# Designing a minibinder for a Niallia ImmA/IrrE family metallo-endopeptidase

Target sequence: MKMYKNMNIYKPEDIDIRKIACYFRIHLKFSANRSYSFQNGNFMIININKSLNKMKQREVFFHELCHLLRHCGNQYKNMPKAFKDLQEWDAEHFTRYAAIPFHMLKYLDWNSATLINDISKIFKISEKICINRIKHIYRNKQIYNNI

Starting binder, 94 residues: MSFSAFEFFDEKDFYSPEYIPKRFKKLKKILDQMEEILKKLDPNDPEDVRDTAASFFYIARYILDPEFANMNEELRKEYRRIKRRALRILRRFR

In silico complex, binder last:
């Protein structure tokens, strides 16, 4: 929540990947090339494949943002594959939370018969991510209440 | 660069009770592979030893997040076991 507040991102419609990239001083570009992120010192780029639809471009943005913010780009000769797998799994988790922030859940009608579709339209993200975010919310509420 | 989820999210939101046990399972797999790398490491190749040590210290900083100290007692006990194992692996480079 802290970073979104500093960016004046309070409501789902405020989530703008260009604004977020600007805040972190990341050069955001769209090209025919495969999506990637790159860092050299203070110079940071996120490239998004322009052939992806807008929802997928947003998902890729958050994925690559996680790598720049949380995953130093150091590559060592003897790096375990399981560590690389953890970093990708962490990027998927980050994407769910950055795309559907906890403090914006209050704008949802939790009794809606079309809740997943509503979330997908409001946050402009795929229903797959919405389902996973919602499952985590319900499972965490159950675990918290039993602890 | 080390980045805490606190700078972007609330700790309870990101390091949820659903997430933490799954993360610990992945950490144990990383430790398994680190131990396998140590078995194959040539102690007479100082460049390879130095690179491996740098890699393992970076991994340890990433996986041993102090924010796990705010977990419930059962999860804290599991984290302490993982931490002890990671530190034992790193001791090979002292």
């Amino acid at each position: 929540m802290k970073m979104y507040k500093n960016m004046n991102i309070y409501k789902p419609e405020d989530i703008d990947i260009r604004k977020i990239a600007c805040y972190f001083r990341i050069h955001l570009k769209f090209s025919a090339n495969r999506s990637y992120s790159f860092q050299n010192g203070n110079f940071m780029i996120i490239n998004i494949n322009k052939s992806l639809n807008k929802m997928k471009q947003r998902e890729v943005f958050f994925h690559e943002l996680c790598h720049l913010l949380r995953h130093c780009g150091n590559q060592y000769k003897n790096m375990p594959k399981a560590f690389k797998d953890l970093q990708e799994w962490d990027a998927e988790h980050f994407t769910r939370y950055a795309a559907i922030p906890f403090h914006m859940l209050k704008y949802l009608d939790w009794n809606s018969a079309t809740l997943i579709n509503d979330i997908s339209k409001i946050f402009k993200i795929s229903e797959k991510i919405c389902i996973n975010r919602i499952k985590h919310i319900y499972r965490n509420k159950q675990i918290y209440n039993n602890i | 660069m080390s980045f805490s989820a606190f700078e972007f999210f609330d700790e309870k939101d990101f390091y949820s009770p659903e997430y933490i046990p799954k993360r610990f399972k992945k950490l144990k797999k990383i430790l398994d592979q680190m131990e396998e790398i140590l078995k194959k490491l040539d102690p007479n190749d100082p460049e390879d030893v130095r690179d491996t040590a740098a890699s393992f210290f970076y991994i340890a900083r990433y996986i041993l997040d102090p924010e796990f100290a705010n977990m419930n007692e059962e999860l804290r006990k599991e984290y302490r076991r993982i931490k002890r194992r990671a530190l034992r692996i790193l001791r090979r480079f002292r």

Every structure and binding change here is a computational prediction, not an observation.

## Aspartate in place of Ser4, valine in place of Ile30, glutamate in place of Asp51, alanine in place of Ile59

Are these binder mutations harmful or helpful?

Result: Neither, by prediction, so the starting binder remains the running best. The smaller Val30 and Ala59 lose target Leu86 and Pro80 respectively, but binder Leu27 and Phe56 pick up those contacts, perhaps compensating.

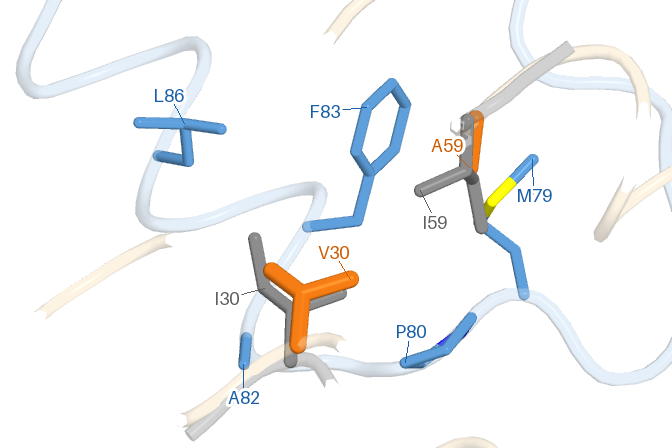
Valine replaces Ile30 and alanine replaces Ile59 near target Pro80, Phe83 and Leu86, with old side chains gray, new ones orange and target residues blue. Throughout, dashed lines are the polar contacts of just the one model drawn; the text follows the consensus of the predictions, so the two can differ.

## Glutamine in place of Phe8, valine in place of Ile30, glutamine in place of Tyr58

Does binding get worse or better with this design?

Result: Better, the prediction says, and all three mutations carry forward. In the third helix, Gln58 keeps tyrosine's hydrogen bond to the target's Cys72 backbone but loses target Phe83. Gln8 gives up a hydrophobic patch including target Phe24 and Phe94, while binder Tyr15 gains a hydrogen bond to target Arg70. These mixed changes leave the gain unexplained.

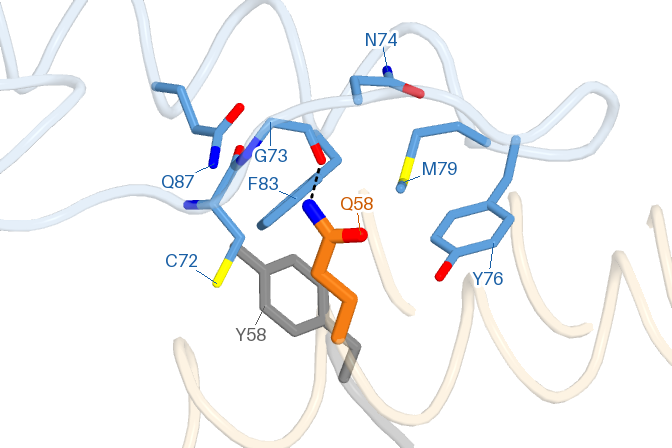
Glutamine replaces Tyr58 near target Cys72, Tyr76 and Phe83.

## Phenylalanine in place of Glu7, threonine in place of Tyr19, leucine in place of Arg61

Does this design bind less well than the running best?

Result: Yes, predicted binding is far weaker, and no reliable complex emerges. Tyr19, in the second helix, lies against target Trp89 and His93 and hydrogen-bonds to target Arg70 and Asp90. Threonine probably cannot span that site. The other replaced residues only graze the target.

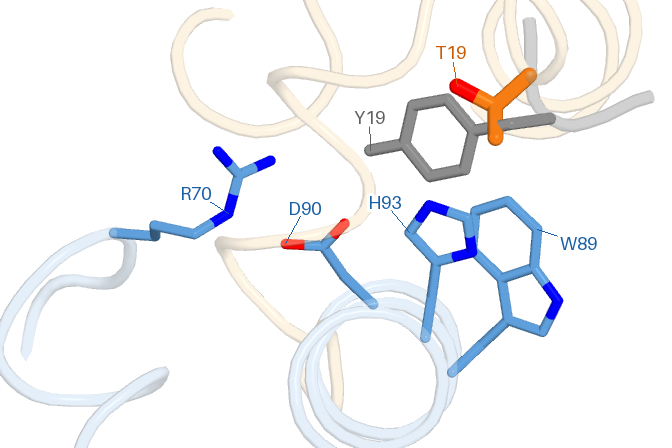
Threonine replaces Tyr19, overlaid on the earlier pose, near target Arg70, Trp89, Asp90 and His93.

## Leucine in place of Ser16, aspartate in place of Tyr19, valine in place of Gln58

Do these mutations undermine the running best?

Result: Yes, predicted binding falls. Asp19 loses tyrosine's hydrogen bonds and most of its packing, although binder Tyr15 partly fills in. Leu16 and Val58 have greasy side chains, and the hydrogen bonds to target Asn140 and Cys72 disappear.

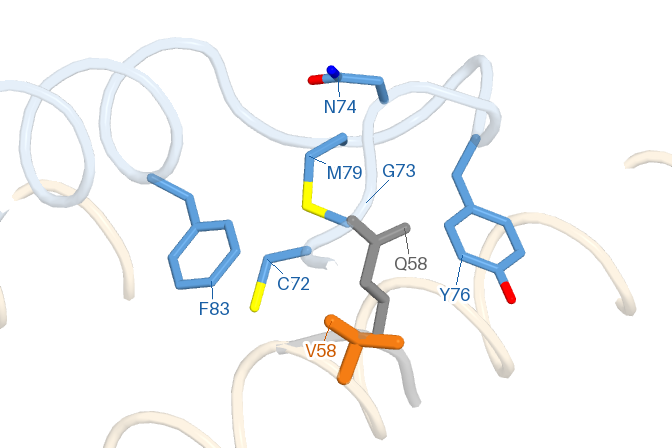
Valine replaces Gln58 near target Cys72, Tyr76 and Met79.

## Tyrosine in place of Phe3, glutamine in place of Lys26, histidine in place of Phe56

In short, what is the expected effect on binding?

Result: Binding is expected to diminish. Tyr3 settles against target Leu105 and Lys106, Gln26 keeps lysine's contacts with target Leu86 and Trp89, and His56 loses only a glancing touch. The contacts offer no clear explanation.

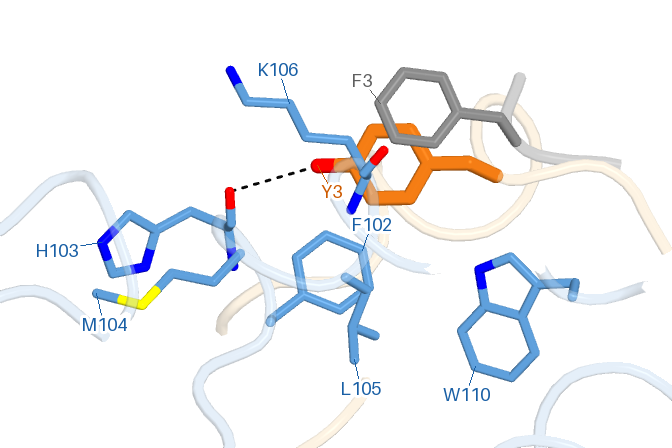
Tyrosine replaces Phe3 near target Leu105 and Lys106.

## Threonine in place of Phe3, valine in place of Tyr15, isoleucine in place of Leu27, methionine in place of Ile59

Is this design predicted to strengthen or weaken binding?

Result: Neither; predicted binding stays about the same, and the running best stands. Met59, also hydrophobic, covers target Met79, Pro80 and Phe83 as isoleucine does. Val15 drops the hydrogen bond to target Arg70, suggesting that bond is dispensable.

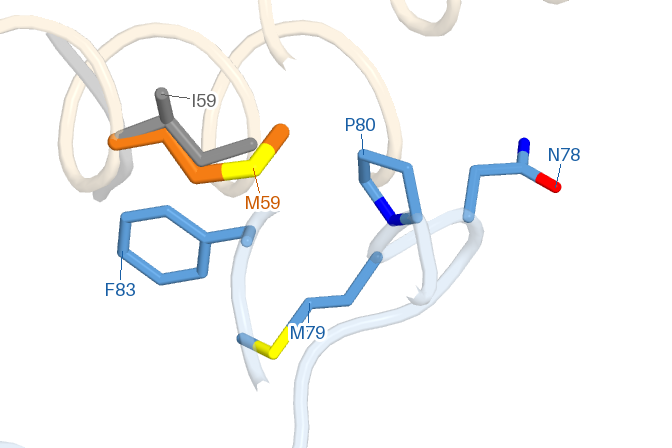
Methionine replaces Ile59 near target Met79, Pro80 and Phe83.

## Tryptophan in place of Phe6, glutamine in place of Ser16, tryptophan in place of Arg23

Are these mutations harmful or helpful?

Result: Neither, by prediction, and none is kept. Trp23 removes a positive charge near target Arg70 and adds packing against target Leu86, but Trp6 loses target Phe102. Gln16 hydrogen-bonds to target Tyr97 instead of Asn140. Gains and losses may cancel.

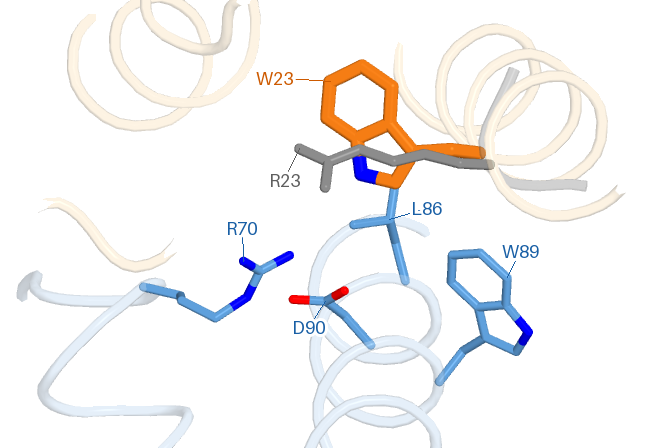
Tryptophan replaces Arg23 near target Arg70, Leu86 and Trp89.

## Glycine in place of Asp10, alanine in place of Arg50, alanine in place of Ile59

Does binding get worse or better here?

Result: Worse, as modelled. Ala59 retains target Phe83 but loses Met79 and Pro80, and Gly10 loses target Phe102. Position 50 has no lasting target contact either way. Ala59 was tolerated earlier, so the combination may be responsible.

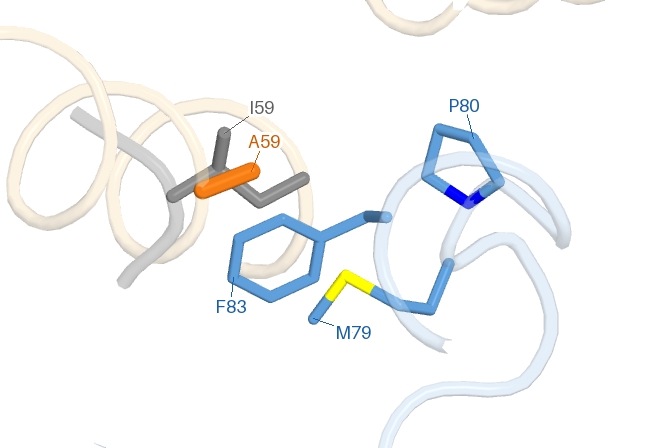
Alanine replaces Ile59 near target Met79, Pro80 and Phe83.

## Phenylalanine in place of Pro17, asparagine in place of Glu18, isoleucine in place of Leu27, tyrosine in place of Gln33

Does this design bind less well than the running best?

Result: Yes, less well in the prediction. Shorter, neutral Asn18 loses the salt bridge to target Arg139 and hydrogen bonds to target His136 and Asn140. Tyr33 gives up hydrogen bonds to the target's Lys81 and Ala82 backbone. These losses may outweigh Phe17's added packing against target Tyr144 and Ile147.

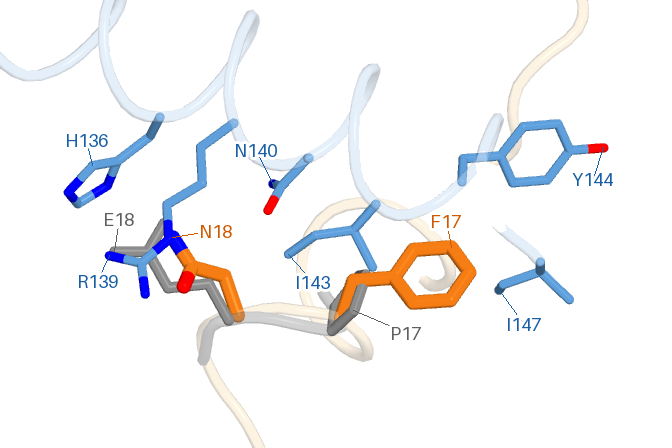
Asparagine replaces Glu18 and phenylalanine replaces Pro17 near target His136, Arg139 and Tyr144.

## Phenylalanine in place of Glu11, aspartate in place of Lys26, glutamine in place of Val30

Do these mutations undermine the running best?

Result: Yes, predicted binding drops sharply, with no trustworthy pose. In the running best, Lys26 rests against target Leu86 and Trp89, and Val30 against target Ala82 and Phe83. Charged, short aspartate and polar glutamine probably suit this hydrophobic surface poorly.

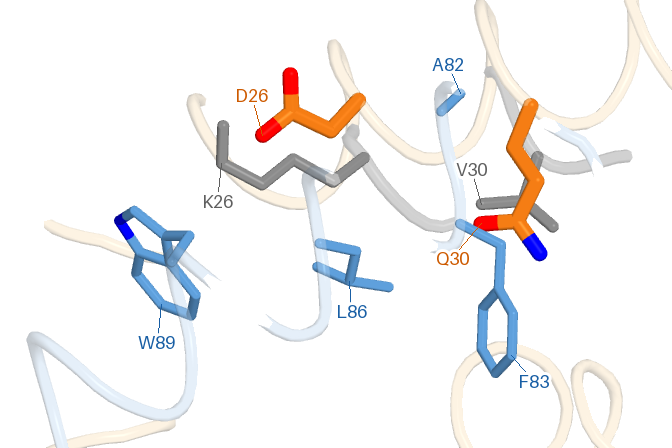
Glutamine replaces Val30 and aspartate replaces Lys26 near target Ala82, Phe83, Leu86 and Trp89.

## Lysine in place of Phe3, glutamine in place of Glu7, tyrosine in place of Val30

What effect on binding is expected?

Result: Binding is expected to diminish greatly. Tyr30 reaches target Pro80 instead of Ala82, while binder Ile59 loses target Met79 and Pro80, and binder Tyr62 loses target Phe83. The bulky ring may crowd its neighbors out. Positions 3 and 7 lose only faint contacts.

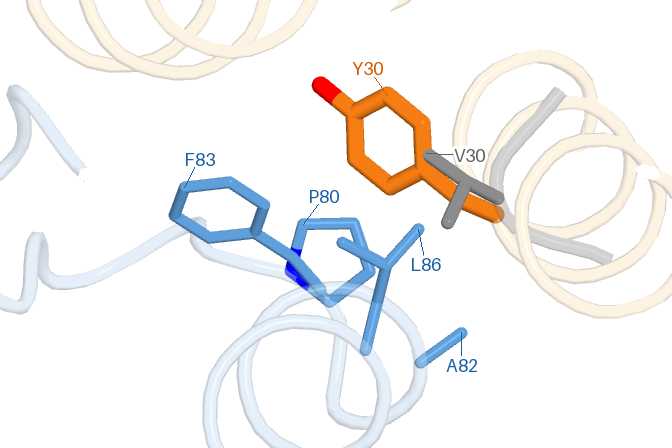
Tyrosine replaces Val30 near target Pro80, Ala82 and Phe83.

## Isoleucine in place of Glu7, asparagine in place of Ser16, asparagine in place of Ile37, tryptophan in place of Ala54

Is this design predicted to strengthen or weaken binding?

Result: It is predicted to weaken binding severely, and its placement is uncertain. Ala54 sits against target Tyr76, where tryptophan may not fit. Polar Asn37 also replaces a residue that contacts target Asn78 and Pro80. Neither can be singled out.

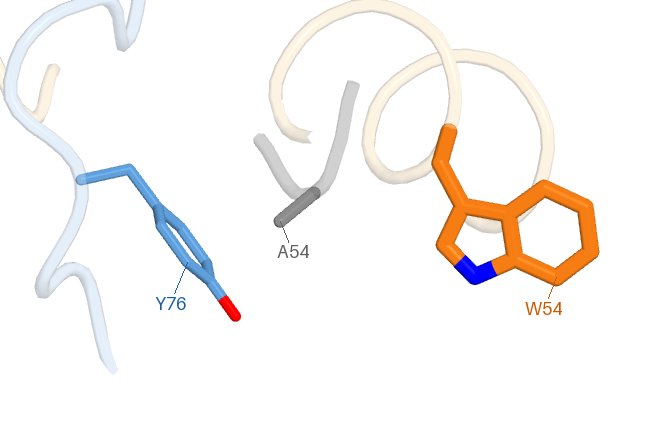
Tryptophan replaces Ala54, overlaid on the earlier pose, beside target Tyr76.

## Glycine in place of Asp10, tyrosine in place of Phe14, glutamate in place of Asp48, glutamate in place of Asp51

Are these mutations harmful or helpful?

Result: Neither, by prediction, so the running best stays. In the binder's first loop, Tyr14 keeps phenylalanine's packing against target His93, Phe94 and Tyr97 and adds hydrogen bonds to target Arg70 and Asp90. The longer glutamates lose hydrogen bonds around target Lys77 and Asn78, possibly offsetting that.

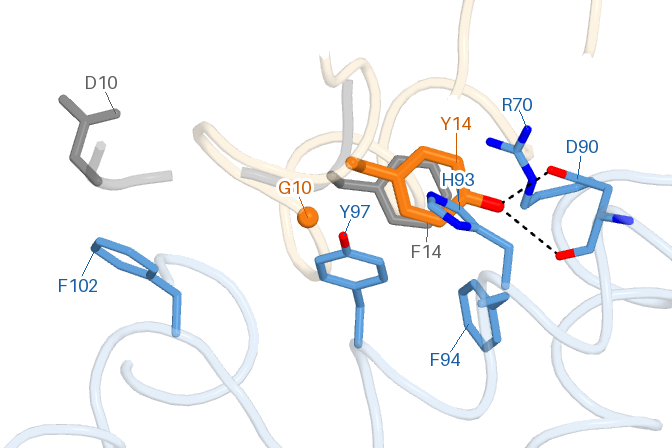
Tyrosine replaces Phe14 and glycine replaces Asp10 near target Arg70, Asp90 and Phe102.

## Glycine in place of Asp10, aspartate in place of Glu11, tyrosine in place of Phe14, phenylalanine in place of Tyr62

Does binding get worse or better with this design?

Result: Better, the prediction says, and all four mutations join the running best. Tyr14 again bonds to target Arg70 and Asp90, this time with binder Asp48 and Asp51 intact. Phe62 loses its hydroxyl's bond to target Asp90 but keeps contact with target His71, Phe83 and Leu86. Tyr14 may take over that polar role, though no mutation is tested alone.

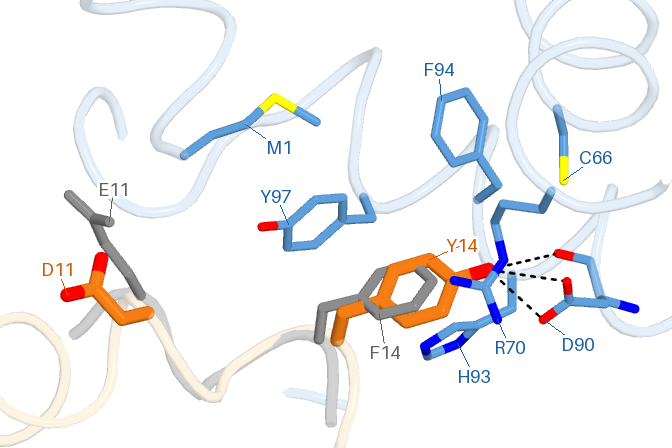
Tyrosine replaces Phe14 and aspartate replaces Glu11 near target Met1, Arg70, Asp90 and His93.

## Leucine in place of Asp48, leucine in place of Asp51, threonine in place of Ile59

Does this design bind less well than the running best?

Result: Yes, far less well in the prediction. The leucines remove Asp48's salt bridge to target Lys77 and Asp51's hydrogen bonds to the target's Lys77 and Asn78 backbone. Thr59 loses target Pro80. Together they probably loosen the third helix's hold on this loop.

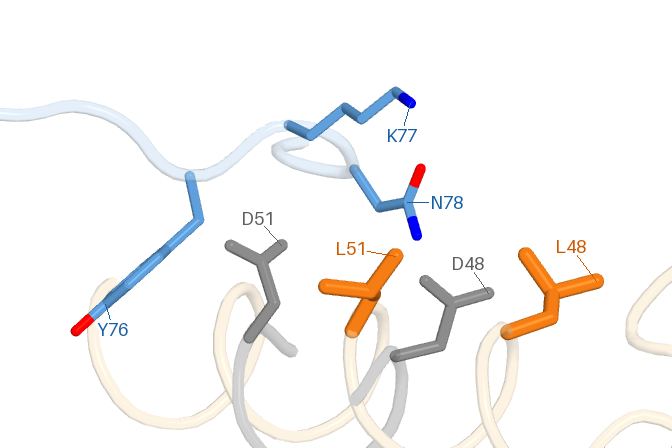
Leucines replace Asp48 and Asp51 near target Tyr76, Lys77 and Asn78.

## Tyrosine in place of Phe3, tyrosine in place of Phe9, valine in place of Ile37, valine in place of Asp51

Do these mutations undermine the running best?

Result: No, the design keeps pace in the prediction, without replacing it. Tyr9 gains a hydrogen bond to target Lys141, while Val37 loses target Pro80. Val51 sheds the backbone hydrogen bonds but still contacts target Tyr76, so Asp51 appears replaceable here.

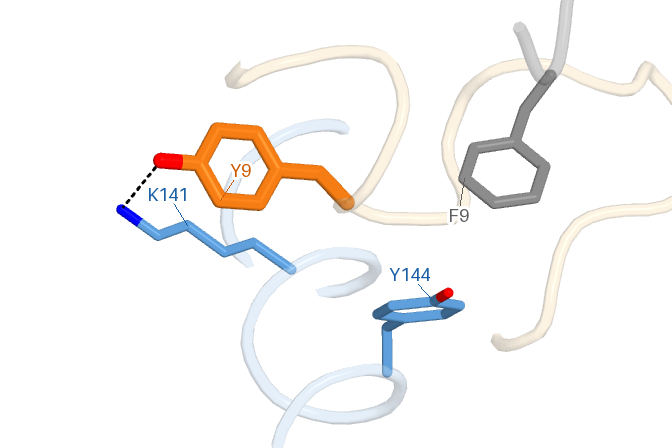
Tyrosine replaces Phe9 near target Lys141 and Tyr144, with the old binder overlaid on the new pose.

## Histidine in place of Phe6, arginine in place of Tyr19, glutamine in place of Lys26, lysine in place of Leu27

What is the expected effect on binding?

Result: Binding is expected to diminish greatly, and the binder shifts position. Arg19 loses the hydrogen bonds to target Arg70 and Asp90, as does binder Tyr14. Gln26 loses target Trp89, Lys27 only brushes target Leu86, and His6 loses target Phe102. Disruption of the central tyrosine network is a plausible cause.

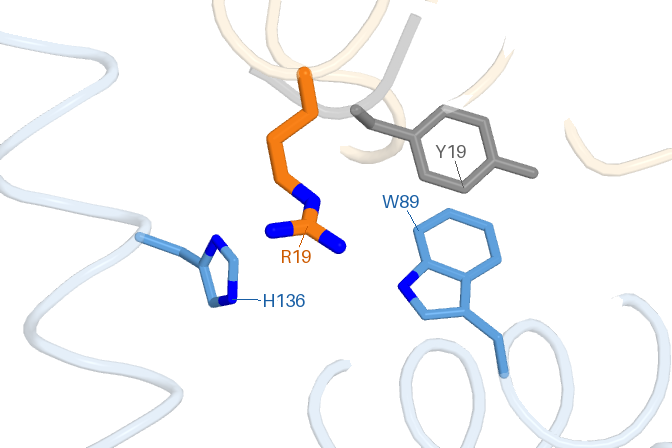
Arginine replaces Tyr19 near target Trp89 and His136, with the old binder overlaid on the new pose.

## The best design and what this target wants

Final binder: MSFSAFEQFGDKDYYSPEYIPKRFKKLKKVLDQMEEILKKLDPNDPEDVRDTAASFFQIARFILDPEFANMNEELRKEYRRIKRRALRILRRFR

This design carries Gln8, Gly10, Asp11, Tyr14, Val30, Gln58 and Phe62. It is predicted to bind far better than the starting binder, with a confidently modelled interface.

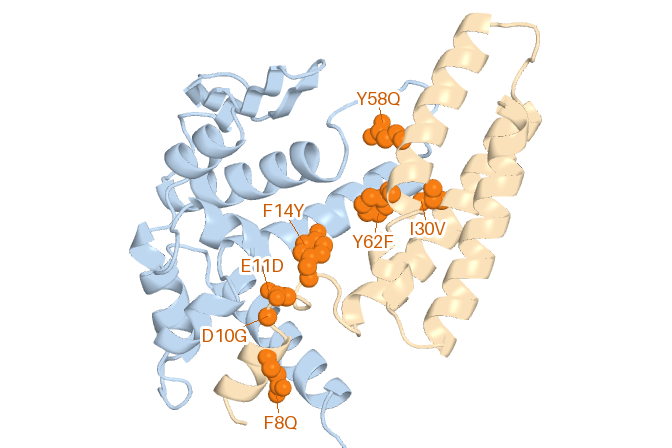
The final complex shows the target in pale blue, the binder in pale orange and mutated side chains as orange spheres.

The predictions favor tyrosines at binder positions 14 and 19, pairing rings against target His93 with hydroxyls for target Arg70 and Asp90. Every design replacing Tyr19 fares worse, though always alongside other mutations.

Along the target's Pro80 to Trp89 surface, they favor nonpolar packing: compact valine or isoleucine at binder position 30, isoleucine or methionine at 59, an aromatic ring at 62, and Lys26's long chain. Around it, they favor polar partners, with binder Glu18 facing target Arg139, Asp48 facing target Lys77, and Gln33 and Gln58 bonding to the target's backbone.

The predictions argue against bulky or polar residues at binder position 30, tryptophan at 54, and stripping both aspartates at 48 and 51 of their charge. Since mutations always arrive in groups, each preference remains an inference.